# Fitting an antibody to a charged site on a DUF302 protein

How can a binder grip a surface that mixes opposite charges with nonpolar groups? Covering the nonpolar parts is generally favorable, but stripping water from a charge is costly unless a partner replaces it. This site, on a bacterial DUF302 domain-containing protein, poses that problem to an antibody Fv. All structures and binding outcomes here come from computation, not experiment.

Target sequence: MKAELPLTFGEALERVKRALLEQGFGTLTEVDVRAVLKEKLGMEFRRYAILGACNPRLSSRALAADLEAGLVLPCNVVVYEEGEKTVLLIADPETMMAPLGKPELDAVAREAKARLERVVAGLGS

Starting design: VH: QVQLVQSGAEVKKPGASVKVSCKASGYNFTDYLTHWVRQAPGQGLEWMGYIYAKEGFIKYNEKFRGKATMTSDTSASTAYMELSSLRSDDTAVYYCARQLIEDLTLDYWGQGTTVTVSS VL: DIVMTQSPSTLSASVGDRVTITCKASQDISKGLAWYQQKPGKAPKLLISDADELESGVPSRFSGSGSGTEFTLTISSLQPDDFATYFCQQYPSSLKTFGQGTKLEIK

Predicted structure:
Amino acid sequence: MKAELPLTFGEALERVKRALLEQGFGTLTEVDVRAVLKEKLGMEFRRYAILGACNPRLSSRALAADLEAGLVLPCNVVVYEEGEKTVLLIADPETMMAPLGKPELDAVAREAKARLERVVAGLGS
Amino acid sequence: QVQLVQSGAEVKKPGASVKVSCKASGYNFTDYLTHWVRQAPGQGLEWMGYIYAKEGFIKYNEKFRGKATMTSDTSASTAYMELSSLRSDDTAVYYCARQLIEDLTLDYWGQGTTVTVSS
Amino acid sequence: DIVMTQSPSTLSASVGDRVTITCKASQDISKGLAWYQQKPGKAPKLLISDADELESGVPSRFSGSGSGTEFTLTISSLQPDDFATYFCQQYPSSLKTFGQGTKLEIK
Repeated sequence: MKAELPLTFGEALERVKRALLEQGFGTLTEVDVRAVLKEKLGMEFRRYAILGACNPRLSSRALAADLEAGLVLPCNVVVYEEGEKTVLLIADPETMMAPLGKPELDAVAREAKARLERVVAGLGS
Repeated sequence: QVQLVQSGAEVKKPGASVKVSCKASGYNFTDYLTHWVRQAPGQGLEWMGYIYAKEGFIKYNEKFRGKATMTSDTSASTAYMELSSLRSDDTAVYYCARQLIEDLTLDYWGQGTTVTVSS
Repeated sequence: DIVMTQSPSTLSASVGDRVTITCKASQDISKGLAWYQQKPGKAPKLLISDADELESGVPSRFSGSGSGTEFTLTISSLQPDDFATYFCQQYPSSLKTFGQGTKLEIK
């Protein structure tokens, strides 16, 4: 799932976290990729954040069905600067969980996707 | 053990302001949203907005933008709502309520604060 | 805005009756609906989340059903303690809205 936001990176990051929260996803992790690349490699990079979005009830159902679901949890949400706009990427839970092949994961992925589609819709294009 | 305790009833004149408090206990205040809901006499429930202290997020129902100001004091585990330029139609019971993130519902409510605006 | 419409506005029933309250959403909200009970002079109390999930400590005579745009709250055998006003609320939208309420009066 992808959207372009007519917002600065900082504004977009705040709006994305708020939209996730309103759909039941807390932000468990946040990686500042620009800061990490500068610190570890001395590399300049655009502003780029990777968020680990989590709904504990959905995650616990996924892990109860298959412990290997941890390979695709929490749901990755990416926000990066592109010129005067900011790009949002959200991993599709159905695509990410499908290779695990567990029927119980289909229902969890479908619910997670429906909520994340509302996140994108709430932010516009 | 989860509890939200609101400040006492207020009687105000038109044009005044009032600040209602909502003290949380039995949970980590910053990990939850605190919502405000009003109920005019004999009327239904009307959502006013929320505050989420962990990220500094505040959202208003547009109907109350400019009328209501929501703040918090994290060290006191307390949410506040200030109503400005009071009119008689601001007379209502004002509730705070907690949202558990994953459930999206209002699972615990304060006892309500009656605000009466009369001349 | 998602408009929540409850019916009836007032319902009179006797102890032991089965009662049904309906709530209609102006657009598809999937199962994103809660039911609250409010007694006179008291704060609302959450009864049901996700249209049909009963909250802890809520008597089993309460049940919810529905998905999409039409939802029901059912009390299978009305008790004196159930005299109250009942509200539905949708939460998939960022603008939270409540139904106008159904006042349940015991004959």

Numbering runs sequentially along each chain, without an antibody scheme. Binder residues are marked VH or VL. On the target, helices supply E14, K17, R18, L21, E22, Q23, P56, R57, R115 and R118, loops supply G24, F25 and N55, and G26 and T27 lie in a strand.

Each trial is compared with the reference, the best design so far. Initially that is the starting design, which cannot be placed reliably on the target.

## 1. What do VH E55I and VH K59I do?

Predicted affinity falls, and the starting design remains the reference. Both changes trade a charged CDR-H2 side chain for a branched hydrocarbon that cannot form salt bridges. Neither design has a dependable pose, so contacts cannot explain the loss.

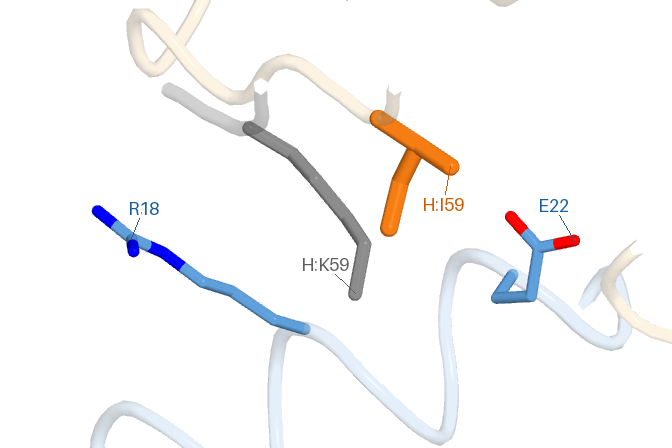
VH K59I near target R18 and E22, with the old side chain gray, the new one orange and target residues blue. In every panel, a dashed line is a polar contact in that particular model; some don't hold up in repeat predictions, and the text doesn't count them.

## 2. How do VH Y52T, VH F57Y and VH L104F fare?

Predicted affinity is lower, so none is kept. CDR-H2 loses one aromatic ring and gains a hydroxyl on another, while CDR-H3 gains bulk. The binder's placement stays uncertain, leaving the cause open.

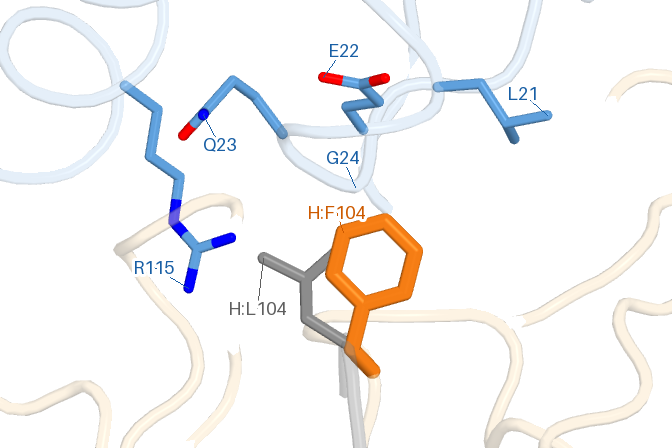
VH L104F with target L21, E22, Q23, G24 and R115.

## 3. What follows from VH Y50F and VH F57A?

Predicted affinity decreases, and the reference stands. These changes remove a hydroxyl and a ring from CDR-H2, reducing its capacity for hydrogen bonding and packing. Without a trustworthy pose, neither can be tied to a lost contact.

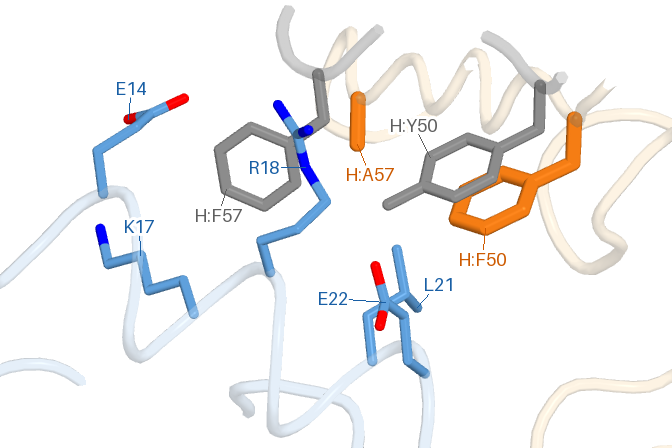
VH F57A and VH Y50F with target E14, K17, R18, L21 and E22.

## 4. What happens with VH I101V and VL S30D?

Predicted affinity rises, and this design becomes the reference. The binder now takes a definite position. In CDR-H3, VH V101 rests against target L21 and G24, while VL D30 in CDR-L1 only grazes target A114. Valine is one carbon smaller than isoleucine and may fit better against the backbone at this glycine, though either change could account for the gain.

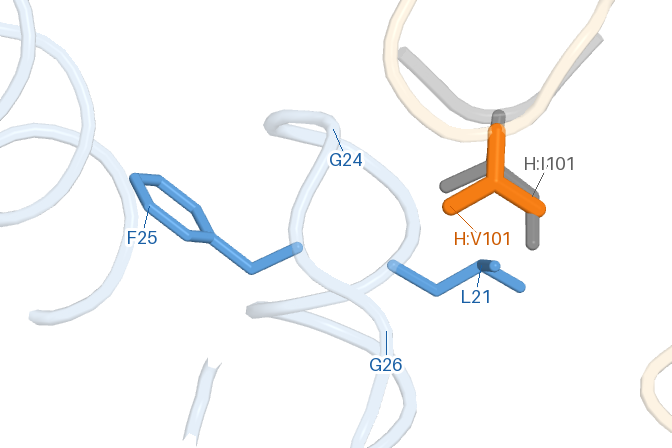
VH I101V with target L21, G24, F25 and G26.

## 5. What is the effect of VL G32D and VL S94G?

Predicted affinity is about the same, so the reference is retained. VL G32 has no lasting contact, whereas the aspartate forms salt bridges with target R115 and R118 but also approaches the negative E111. VL S94G gives up a faint touch on target E22, and VH K59 gains packing and a salt bridge with that glutamate. Repulsion near target E111 may offset the new attractions.

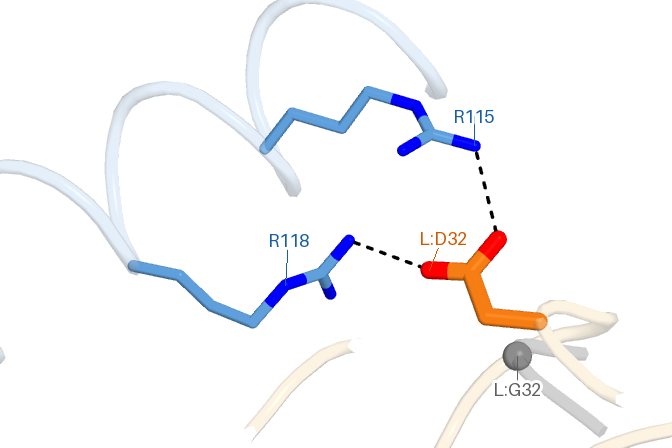
VL G32D with target R115 and R118.

## 6. Where do VH V101Q and VL S94H lead?

Predicted affinity falls sharply, and both changes are discarded. In the reference, VH V101 lies against target L21 and G24, and VL S94 brushes target E22. The variant can no longer be positioned reliably. A longer, polar glutamine plausibly suits the valine's nonpolar contact poorly, but the histidine may also contribute.

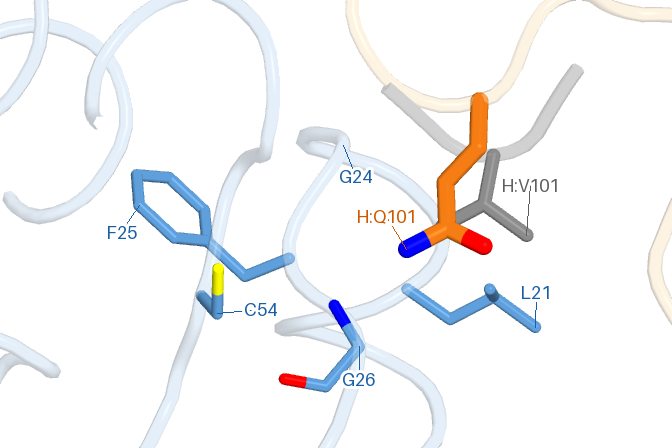
VH V101Q with target L21, G24, F25, G26 and C54.

## 7. What do VL G32D, VL P92F and VL S94G do together?

Predicted affinity increases, and all three enter the reference. VL D32 again pairs with target R115 and R118, now without the close approach to E111. VH K59 gains its packing and salt bridge with target E22, which VL G94 touches lightly.

Only VL P92F separates this design from trial 5, so it makes the difference in this combination. Yet proline and phenylalanine both lean on target R118 and form a backbone hydrogen bond to target Q23. The ring may cover the arginine better, or removing proline may let CDR-L3 settle differently.

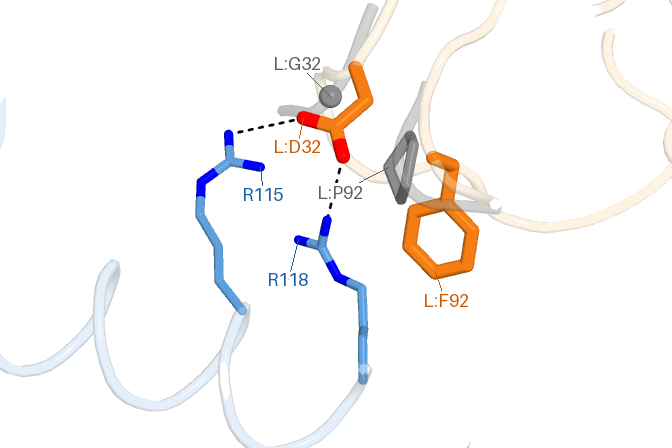
VL P92F and VL G32D with target R115 and R118.

## 8. How does the design respond to VH L33F, VH L104F and VL D32Y?

Its predicted affinity is lower, leaving the reference in place. VL Y32 hydrogen bonds to target E111 and R118 and lies against the latter, but the aspartate's salt bridges are gone. VH F104 keeps target Q23 while exchanging G24 for R115, and VH F33 meets target L21 as the leucine does. Lost charge pairing is a likely cause, though it is not isolated.

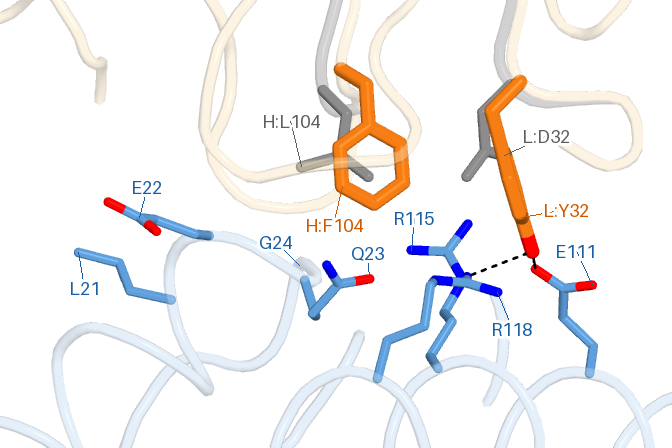
VH L104F and VL D32Y with target residues including Q23, G24, E111, R115 and R118.

## 9. What comes of VH T105V, VL E53T and VL S93T?

Predicted affinity is higher, and the three changes are carried forward. None of the old residues holds a steady contact, and among the new ones only VL T93 reaches the target, just skimming Q23. The contacts do not explain this gain.

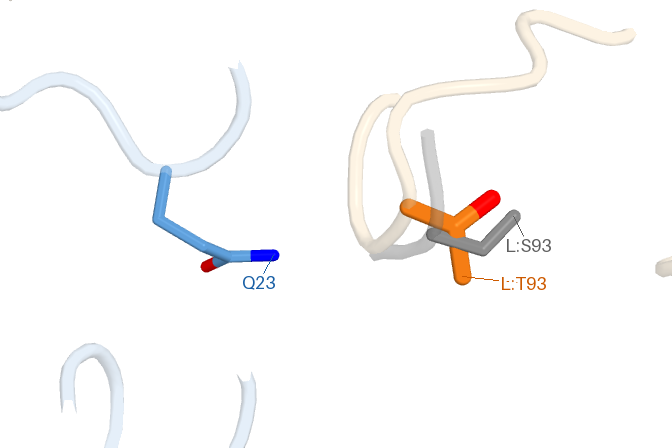
VL S93T with target Q23.

## 10. What do VH F57M and VH L104Y bring?

Predicted affinity decreases steeply, and neither is kept. In the reference, VH F57 spreads over target K17, R18 and L21, and VH L104 sits against target Q23 and G24. The variant has no dependable pose. Flexible methionine may be a poor substitute for a flat ring, tyrosine may crowd the target backbone, or both.

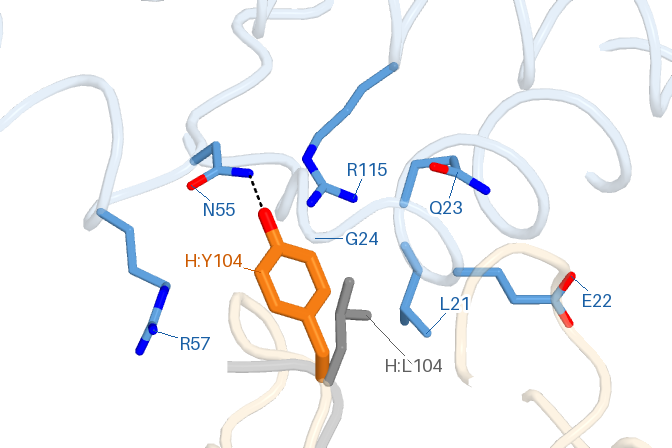
VH L104Y with target L21, E22, Q23, G24, N55, R57 and R115.

## 11. How do VH Y32A and VL L33V affect the design?

Predicted affinity rises, making this the reference. Neither position has a persistent target contact before or after, but VH E102 gains a backbone hydrogen bond to target N55. Smaller side chains in CDR-H1 and CDR-L1 may give CDR-H3 room to adjust, an indirect effect that cannot be assigned to either change alone.

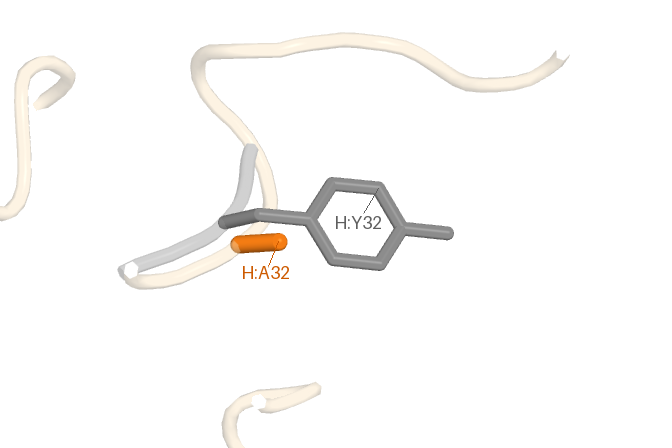
VH Y32A, with no target residue near enough to draw.

## 12. What results from VH Y52F and VH E102M?

Predicted affinity is lower, so the reference holds. VH F52 preserves the tyrosine's contact with target L21. VH M102 still meets target P56 but loses the glutamate's packing against R57 and the backbone bond to N55, while VH V101 slips off target G24. An acid may suit the neighborhood of that arginine better and help seat the loop, though the missing hydroxyl could also matter.

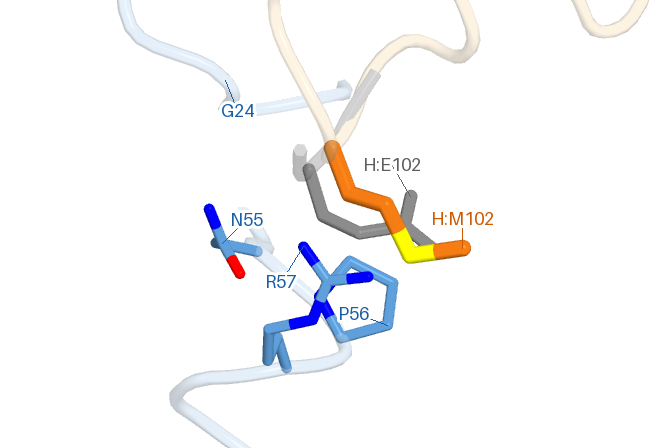
VH E102M with target G24, N55, P56 and R57.

## 13. What about VH F57W, VH L100Q and VH V101I?

Predicted affinity decreases, and the changes are dropped. VH W57 keeps contact with target K17 and R18, adds L21, and replaces packing against E14 with a hydrogen bond. However, VH I101 lacks the valine's contact with target F25, and VL D32 loses its salt bridge to target R115. Neither VH L100 nor VH Q100 engages the target steadily. Added bulk may shift the binder enough to outweigh the new bond.

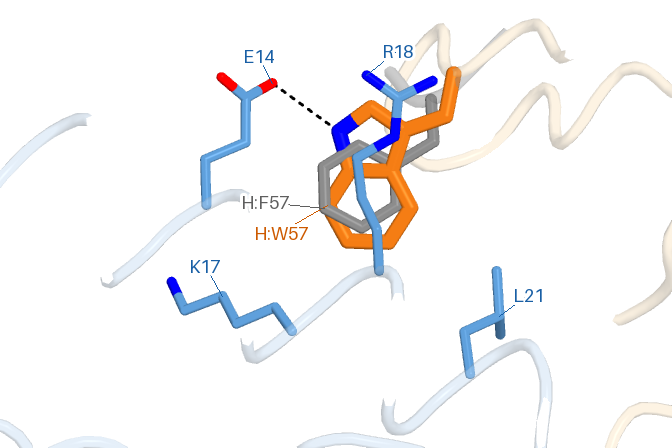
VH F57W with target E14, K17, R18 and L21.

## 14. How do VH I58W and VH E102Y perform?

Predicted affinity falls, and the reference is unchanged. VH Y102 retains the contacts with target N55, P56 and R57, although without a negative charge. VH I58W reduces a backbone hydrogen bond with target R18 to a glancing touch, and VH V101 loses target G24 and F25. The large rings may displace neighboring parts of the interface.

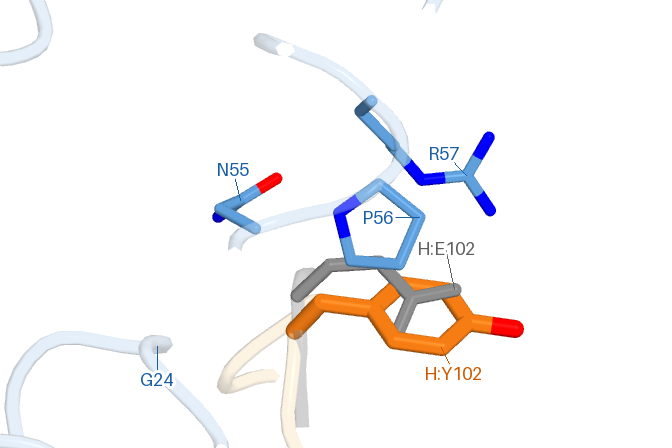
VH E102Y with target G24, N55, P56 and R57.

## Which design comes out best?

The design from trial 11 does, combining the changes of trials 4, 7, 9 and 11. Its predicted affinity is far higher than the starting design's, and its interface is modelled with moderate confidence.

Final design: VH: QVQLVQSGAEVKKPGASVKVSCKASGYNFTDALTHWVRQAPGQGLEWMGYIYAKEGFIKYNEKFRGKATMTSDTSASTAYMELSSLRSDDTAVYYCARQLVEDLVLDYWGQGTTVTVSS VL: DIVMTQSPSTLSASVGDRVTITCKASQDIDKDVAWYQQKPGKAPKLLISDADTLESGVPSRFSGSGSGTEFTLTISSLQPDDFATYFCQQYFTGLKTFGQGTKLEIK

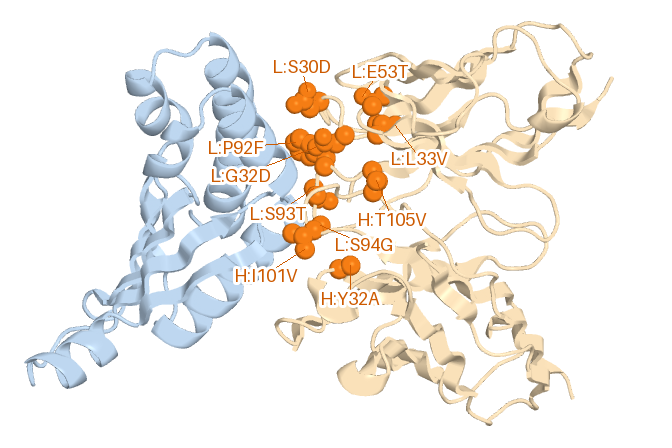
The whole final complex, with the target pale blue, the binder pale orange and side chains that differ from the start as orange spheres.

## What does this target want from a binder?

The predictions favor compact nonpolar side chains at the center. VH V101 and VH L104 cover target L21, Q23, G24 and F25, with VH L33 and VH Y52 also meeting L21. Phenylalanine suits the long charged side chains nearby, with VH F57 against target E14, K17 and R18, and VL F92 against target R118.

Around these, the models favor complementary charges: VL D32 for target R115 and R118, VL D30 for R118, VH D103 for R57, VH E55 for K17, and VH K59 for E22. VH Y50 hydrogen bonds to target E22, while VH I58, VH E102 and VL F92 form backbone bonds to target R18, N55 and Q23, respectively.

Predicted affinity is lower in designs with larger or polar residues at VH 101, aromatics at VH 104, replacements for VH F57, or no acid in place of VL D32 or VH E102. Each of those changes comes with others, so these cautions are inferences. The predictions also favor attention to residues just outside the interface, which may influence how the contacting loops sit.